# Swapping residues in a nanobody against a glutamine amidotransferase

The target is a type 1 glutamine amidotransferase from *Paenibacillus polymyxa*.

Target sequence: MEEKAFVKIAIEMKKKVLGICLGAQMISEVLGGSVFPNREKEIGWHGFHRTQEYHAWLAKIPDKFTSFAWHGDTFTLPDGAQHLIYSEACENQAFAYGEHVLGLQFHLESTSDCIQQMLANWSHELWNAPFTQTTSLIREGIDHCEQSKMLLWGILDQIALAA

Starting nanobody (numbered sequentially, like the target): DVQLQESGGGLVQAGGSLRLSCAASGSISRLFSVGWWRQAPGKEREFVARIIMGRLTTLADSVKGRFTISIDSAENTLALQMNRLKPEDTAVYYCFARKNQDYWGQGTQVTVSS

Modelled complex:
Amino acid sequence: MEEKAFVKIAIEMKKKVLGICLGAQMISEVLGGSVFPNREKEIGWHGFHRTQEYHAWLAKIPDKFTSFAWHGDTFTLPDGAQHLIYSEACENQAFAYGEHVLGLQFHLESTSDCIQQMLANWSHELWNAPFTQTTSLIREGIDHCEQSKMLLWGILDQIALAA
Amino acid sequence: DVQLQESGGGLVQAGGSLRLSCAASGSISRLFSVGWWRQAPGKEREFVARIIMGRLTTLADSVKGRFTISIDSAENTLALQMNRLKPEDTAVYYCFARKNQDYWGQGTQVTVSS
Repeated sequence: MEEKAFVKIAIEMKKKVLGICLGAQMISEVLGGSVFPNREKEIGWHGFHRTQEYHAWLAKIPDKFTSFAWHGDTFTLPDGAQHLIYSEACENQAFAYGEHVLGLQFHLESTSDCIQQMLANWSHELWNAPFTQTTSLIREGIDHCEQSKMLLWGILDQIALAA
Repeated sequence: DVQLQESGGGLVQAGGSLRLSCAASGSISRLFSVGWWRQAPGKEREFVARIIMGRLTTLADSVKGRFTISIDSAENTLALQMNRLKPEDTAVYYCFARKNQDYWGQGTQVTVSS
């Protein structure tokens, strides 16, 4: 409740806002959207695709890339938002509101250590489902963390350059 | 609300071809996912092929190289071209779409004889 009020004020004041995972869901709700279970859990290394919508903060992001996902919920796009990224399992992976608000459902920020800790604590969530990778497949993809870091810095650099 | 109507099913000899078509009441370009599923007698409904955002195509391993899925934007239809049909492809084929919710057609029978 109070976090949402703070985010709403920051958006109204035209502050630069980036939300990741739960942060993106919160931004959607603040802007009049809703959060609800996705039809499939999406866990592990998955392909992500740009829409044809342009946004300056994503100028360095390729048309297709691999990133880490670990979510069971999704959100609607708020009215007036641009739809920026999707995956096979989940339509709404990234959106922008105006030029100063960006939400990302997936995890560019996850390190190898974070993922190993998540596997140690949450491997019971890895069951036979279409978009849920096994522990071994997640570990095999750990080298994707370096690309994810570079993509994240690419976004942050664009945010820093924006007025 | 999206209504889906399949056509093009029928009886064909093994090795033959059929083309299924699915007409949608709303614009296919506004849907997140469109595709085909099938259900053989006594079996669960299984995935055949889909197109995500009009761009990302996925086919089941059992049909790769034999089936092609496509959208005709001008006719607002989804098609499934089925080549080198096998008796194992015999099933009711359902058109499927997803946006805010899932939508299913009534199905069209495909029967492949030996």

Nothing here was measured; all structures and effects on binding are model predictions.

## Step 1: F32Y/N100R

Binder Phe32, in CDR1, rests against target Cys90 and Glu91, while Asn100, in CDR3, makes a backbone hydrogen bond with target Arg39. Engineered into the starting sequence, F32Y/N100R is predicted to tighten binding, and the variant becomes the parent sequence.

The nanobody shifts. Tyr32 now meets target Leu77, His83 and Glu91, and Arg100 hydrogen-bonds to the target backbone at Pro78 and Ala81. Binder Ser33 gains a hydrogen bond to target Glu91, although binder Arg50 and Arg55 lose their salt bridges. Arginine's reach may help, but neither swap can be credited alone.

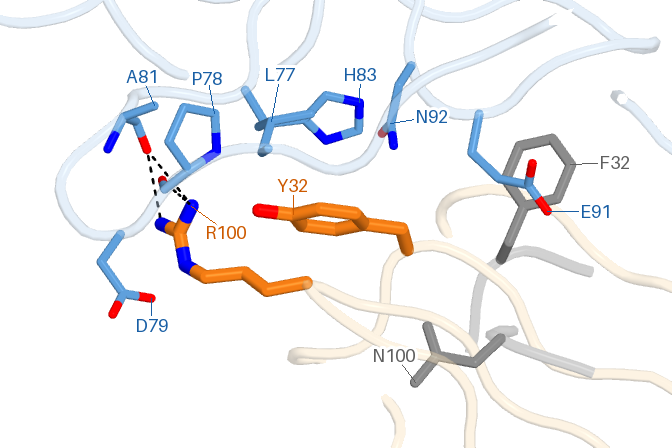
F32Y/N100R with target Leu77, Pro78, Ala81, His83 and Glu91, showing old side chains in gray, new ones in orange and target residues in blue. Only one of the repeated predictions is pictured each time, with dashes for its possible hydrogen bonds; only those that persist from model to model count as bonds in the text.

## Step 2: Y32L/T57N/R98H

Binder Tyr32 contacts target Leu77, His83 and Glu91, and Thr57 in CDR2 grazes target Glu88. Arg98 in CDR3 lies against target Phe36 and forms a salt bridge with Glu91. On the matter of Y32L/T57N/R98H, predicted binding suffers badly, so the parent sequence stays.

No reliable pose emerges. Leucine lacks tyrosine's flat ring, and a short, mostly neutral histidine is unlikely to keep the salt bridge; either could contribute.

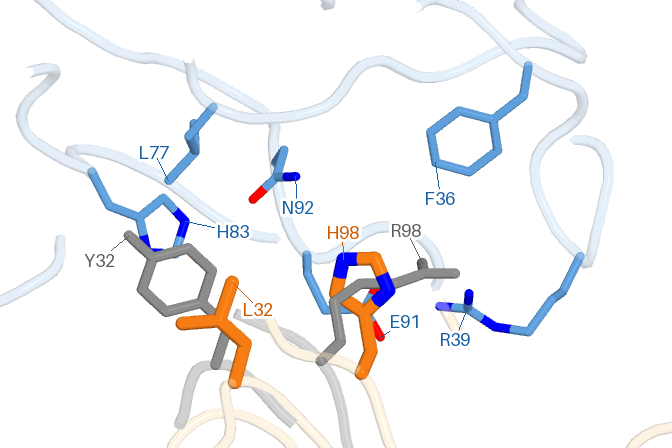
Y32L and R98H with target Phe36, Leu77, His83 and Glu91.

## Step 3: R55N/T58S/R100D

In CDR2, Arg55 hydrogen-bonds to target Tyr86 and Thr58 to target Glu88, while binder Arg100 bonds to the backbone of target Pro78 and Ala81. It seems that R55N/T58S/R100D, placed in the parent sequence, is strongly unfavorable to predicted binding, and it is dropped.

The model cannot place this variant with confidence. Aspartate cannot donate hydrogen bonds to backbone carbonyls as arginine can, and asparagine has less reach, which may together explain the loss.

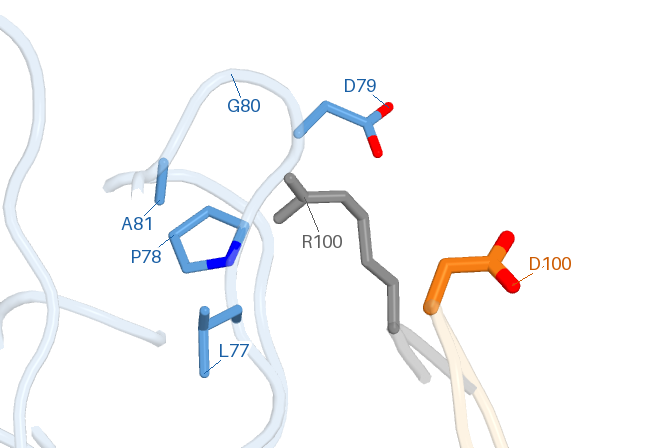
R100D, laid onto the parent's pose, with target Pro78, Asp79 and Ala81.

## Step 4: Y32F/G54M/R98Y

Binder Tyr32 sits against target Leu77, His83 and Glu91, and Arg98 against target Phe36 and Glu91. Gly54, in CDR2, has no lasting contact. Annotation for Y32F/G54M/R98Y: affinity-enhancing in the prediction. This is the new parent sequence.

The pose shifts again. Phe32 returns to target Cys90 and Glu91, and binder Arg50 regains its salt bridge with target Glu88, while binder Ser33 lets go of Glu91. Tyr98 and binder Phe96 both lie against target Arg39. In the starting design, Arg98 put a positive charge beside that arginine, so an aromatic ring is plausibly a better neighbor. Met54 makes no steady contact, and the separate contributions are unknown.

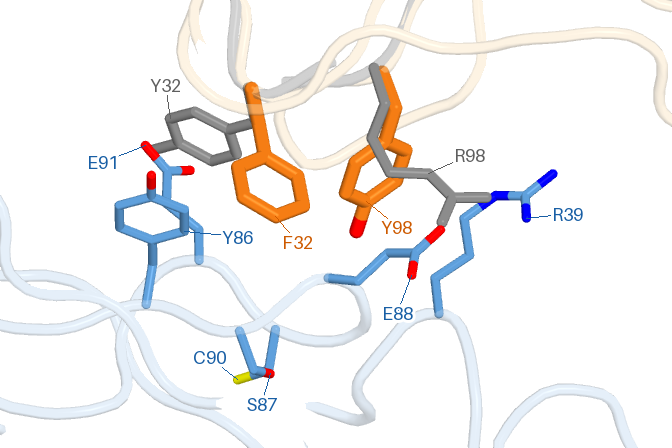
Y32F and R98Y, with the old binder laid onto the new pose, beside target Arg39, Cys90 and Glu91.

## Step 5: I52V/T57I

In CDR2, Ile52 nestles against target Tyr86 and Glu88, whereas Thr57 has no consistent partner. Relative to the parent sequence, I52V/T57I is predicted to bind better, and both swaps are carried forward.

Val52 keeps the same partners, Ile57 still has none, and binder Phe32 adds a contact with target Ala89. The smaller valine may let the surfaces settle closer, but the contacts do not clearly explain the gain.

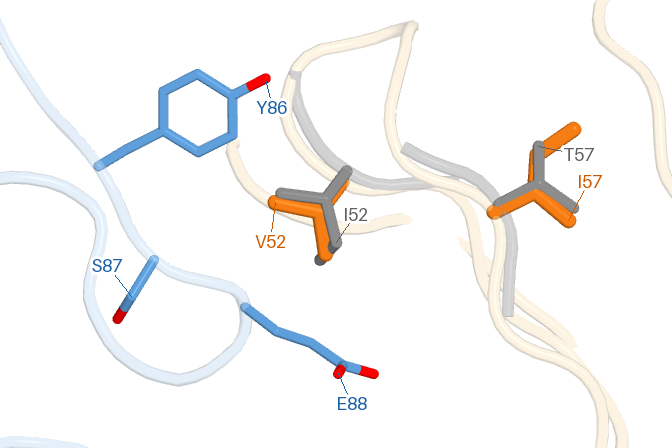
I52V/T57I with target Tyr86, Ser87 and Glu88.

## Step 6: M53W/Y98V

Binder Met53, in CDR2, leans on target His83 and Tyr86, and Tyr98 on target Arg39. With M53W/Y98V logged, predicted affinity is much worse, and the parent sequence stands.

The complex has no dependable pose. Rigid tryptophan may not fit where flexible methionine does, and valine offers Arg39 no ring to lie against.

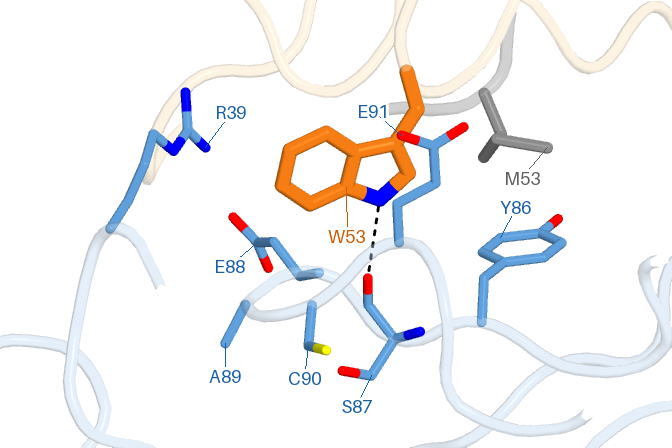
M53W with target Tyr86, Ser87 and Glu88.

## Step 7: R50V/D102G

Binder Arg50, in CDR2, forms a salt bridge with target Glu88, and Asp102, in CDR3, forms one with target Arg39. Engineered into the parent sequence, R50V/D102G is predicted to loosen binding sharply, so it is set aside.

In a shifted pose, Val50 only brushes Glu88, Gly102 has no steady contact, and binder Phe32 leaves target Ala89. Losing both charge pairs is the likely cause.

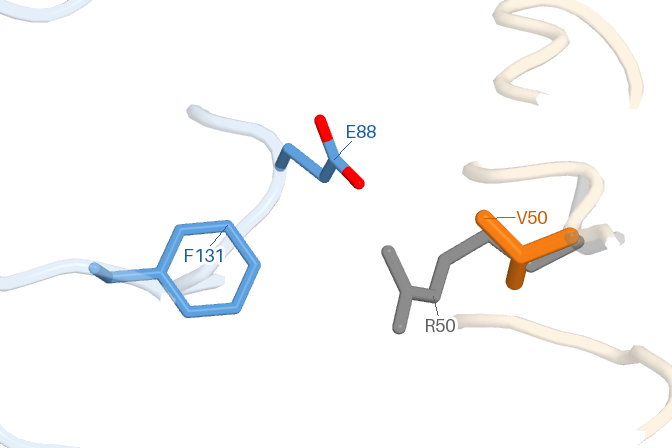
R50V with target Glu88 and Phe131.

## Step 8: F32M/V52Y

Binder Phe32 covers the target loop from Glu88 to Glu91, and Val52 touches target Tyr86 and Glu88. On the matter of F32M/V52Y, modelled binding suffers greatly, and neither swap is kept.

No convincing pose is found. Methionine gives up the flat ring, while tyrosine may crowd a spot that accommodates valine or isoleucine.

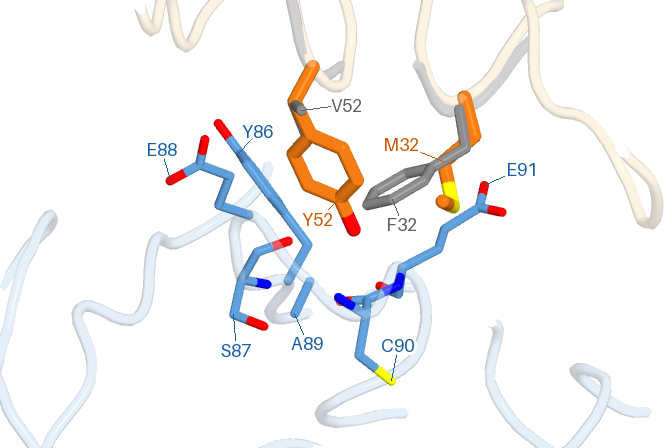
F32M/V52Y, laid onto the parent's pose, with target Tyr86 and the Glu88 to Glu91 loop.

## Step 9: F32N/T58S

Binder Phe32 lies along target Glu88 to Glu91, and Thr58 both presses against and hydrogen-bonds to Glu88. In the prediction, F32N/T58S seems highly unfavorable to binding, leaving the parent sequence in place.

The nanobody shifts, with Asn32 just skimming target His83 and Glu91, and Ser58 target Glu88 and Phe131. Binder Arg50 and Lys99 lose their salt bridges, and Arg55 its bond to the target backbone. New contacts from binder Ser33 and Trp37 do not compensate. Both swaps remove nonpolar surface that probably holds the pose.

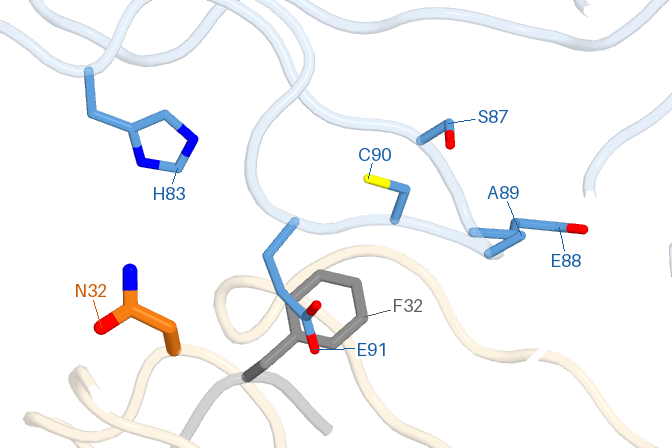
F32N with target His83 and the Glu88 to Glu91 loop.

## Step 10: K99H/D102Y

In CDR3, Lys99 forms a salt bridge with target Glu91, and Asp102 with target Arg39. Annotation for K99H/D102Y: strongly affinity-reducing, as computed. The parent sequence is retained.

The pose becomes uncertain. Neither replacement normally carries a full charge, which suggests that at least one of these bridges matters.

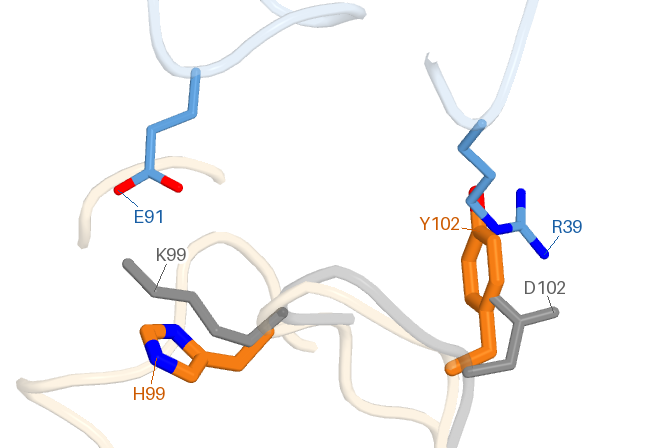
K99H/D102Y, laid onto the parent's pose, with target Arg39 and Glu91.

## Step 11: T58F/Y98E

Binder Thr58 hydrogen-bonds to target Glu88, and Tyr98 rests on target Arg39. Relative to the parent sequence, T58F/Y98E is expected to bind far worse, and it is discarded.

The model settles on no trustworthy arrangement. Phenylalanine adds bulk and removes the hydroxyl. Glutamate could in principle pair with Arg39, but any such benefit fails to rescue this combination.

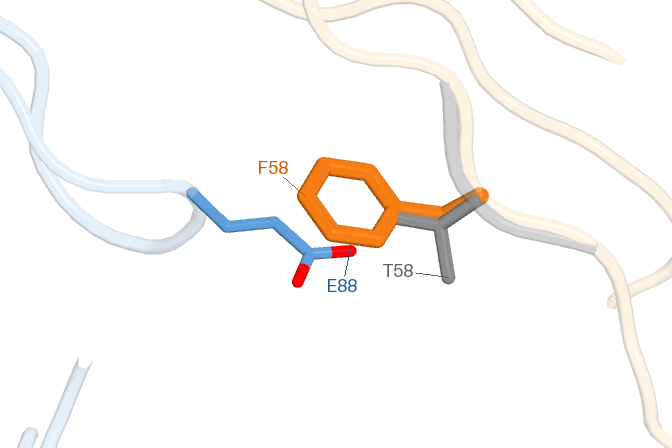
T58F, laid onto the parent's pose, with target Glu88.

## Step 12: L56M/F96R

Binder Leu56, in CDR2, touches target His49 and Glu88, and Phe96, in CDR3, sits against target Arg39. With L56M/F96R logged, computed affinity worsens substantially, so the parent sequence is unchanged.

Met56 keeps leucine's partners, but Arg96 brings a positive charge close to Arg39, and binder Phe32 loses target Ala89. Repulsion in place of ring packing is the likeliest explanation, though the swaps are not separated.

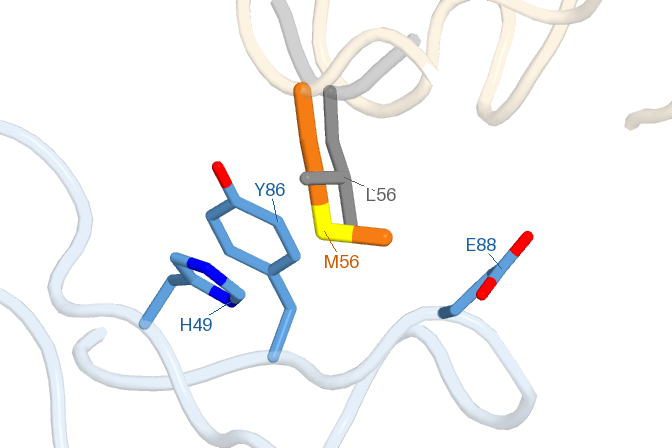
L56M with target His49, Tyr86 and Glu88.

## Step 13: F32H/R50W/F96I

Binder Phe32 covers target Glu88 to Glu91, binder Arg50 pairs with Glu88, and Phe96 meets target Arg39. Engineered into the parent sequence, F32H/R50W/F96I greatly loosens predicted binding and is not adopted.

The nanobody takes a different pose, with Trp50 against target Phe36 and no steady contacts for His32 or Ile96. Altering several anchors at once probably leaves too little to hold the original arrangement.

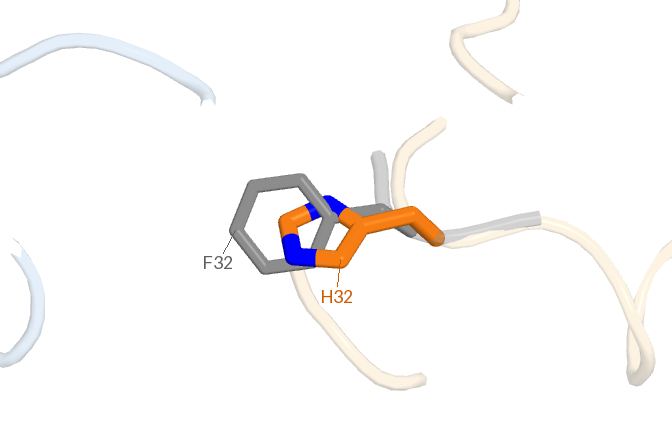
F32H, with the old binder laid onto the new pose and no target residue close enough to draw.

## Step 14: R55L/Y98F

Binder Arg55 hydrogen-bonds to the backbone of target Arg50 and forms a salt bridge with target Asp63. Binder Tyr98 lies on target Arg39. On the matter of R55L/Y98F, predicted binding suffers heavily, and the parent sequence holds.

Phe98 still contacts Arg39, but Leu55 merely grazes target Tyr86, and binder Phe32 slips off target Ala89. This points toward the loss of arginine's polar bonds, although the missing tyrosine hydroxyl may also count.

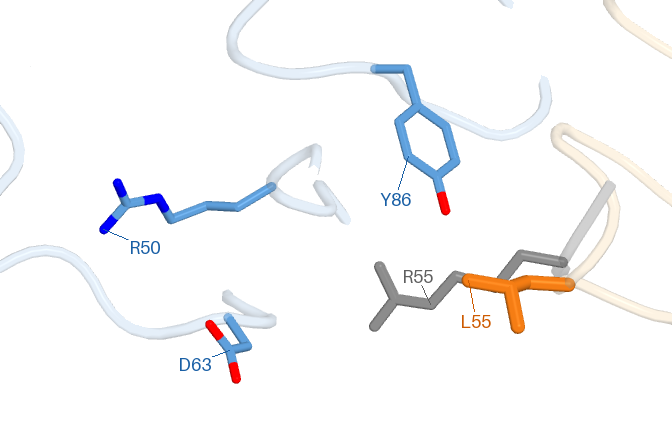
R55L with target Arg50, Asp63 and Tyr86.

## Step 15: F32K/R50N/R100Y

Binder Phe32 spans target Glu88 to Glu91, binder Arg50 pairs with Glu88, and Arg100 by now only brushes target Phe36 and Thr76. It seems that F32K/R50N/R100Y is very unfavorable to modelled binding, so it is left behind.

No pose is well supported. Even near glutamates, lysine may be a poor substitute for a ring, and asparagine cannot keep the salt bridge.

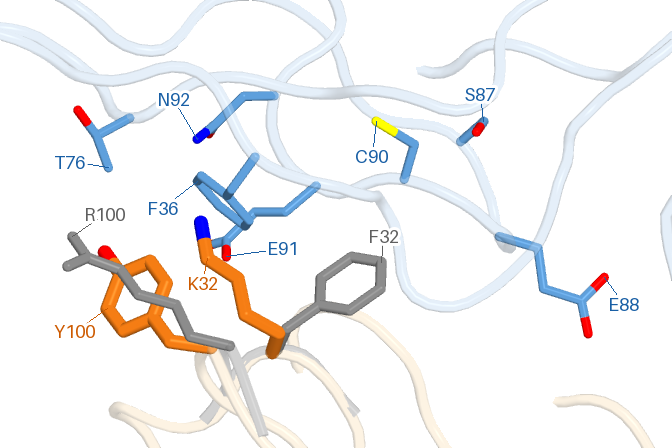
F32K and R100Y, laid onto the parent's pose, with target Phe36, Thr76, Glu88 and Glu91.

## What this target wants

The best design comes from step 5 and differs from the start by I52V/G54M/T57I/R98Y/N100R. It is predicted to bind far better than the start, with a confidently modelled interface.

Final sequence: DVQLQESGGGLVQAGGSLRLSCAASGSISRLFSVGWWRQAPGKEREFVARIVMMRLITLADSVKGRFTISIDSAENTLALQMNRLKPEDTAVYYCFAYKRQDYWGQGTQVTVSS

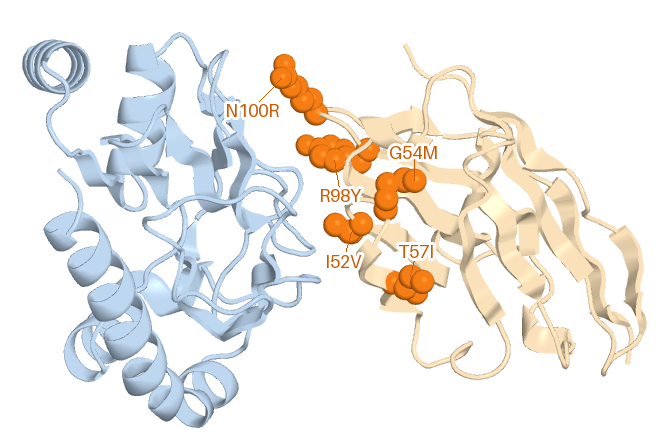
The whole final complex, with the target pale blue, the binder pale orange and side chains that differ from the start as orange spheres.

Every step combines swaps, so preferences at single positions are inferences. The predictions favor complementary charges: binder Arg50 with target Glu88, Arg55 with target Asp63, Lys99 with target Glu91, and Asp102 with target Arg39.

They also favor aromatic rings, with binder Phe32 over the target's Glu88 to Glu91 loop, and Phe96 and Tyr98 against target Arg39. Tyrosine at 32 is workable in a shifted pose. In CDR2, they favor moderately sized nonpolar side chains, Val52, Met53 and Leu56, against target Tyr86, His83 and His49 respectively, with Thr58 offering a hydroxyl to target Glu88. Binder Met54, Ile57 and Arg100 make little or no final contact, so their value is unclear.

The predictions argue against removing the salt bridges, giving up the six-membered ring at binder position 32, putting bulky aromatics at 52, 53 or 58, or placing a positive charge beside target Arg39.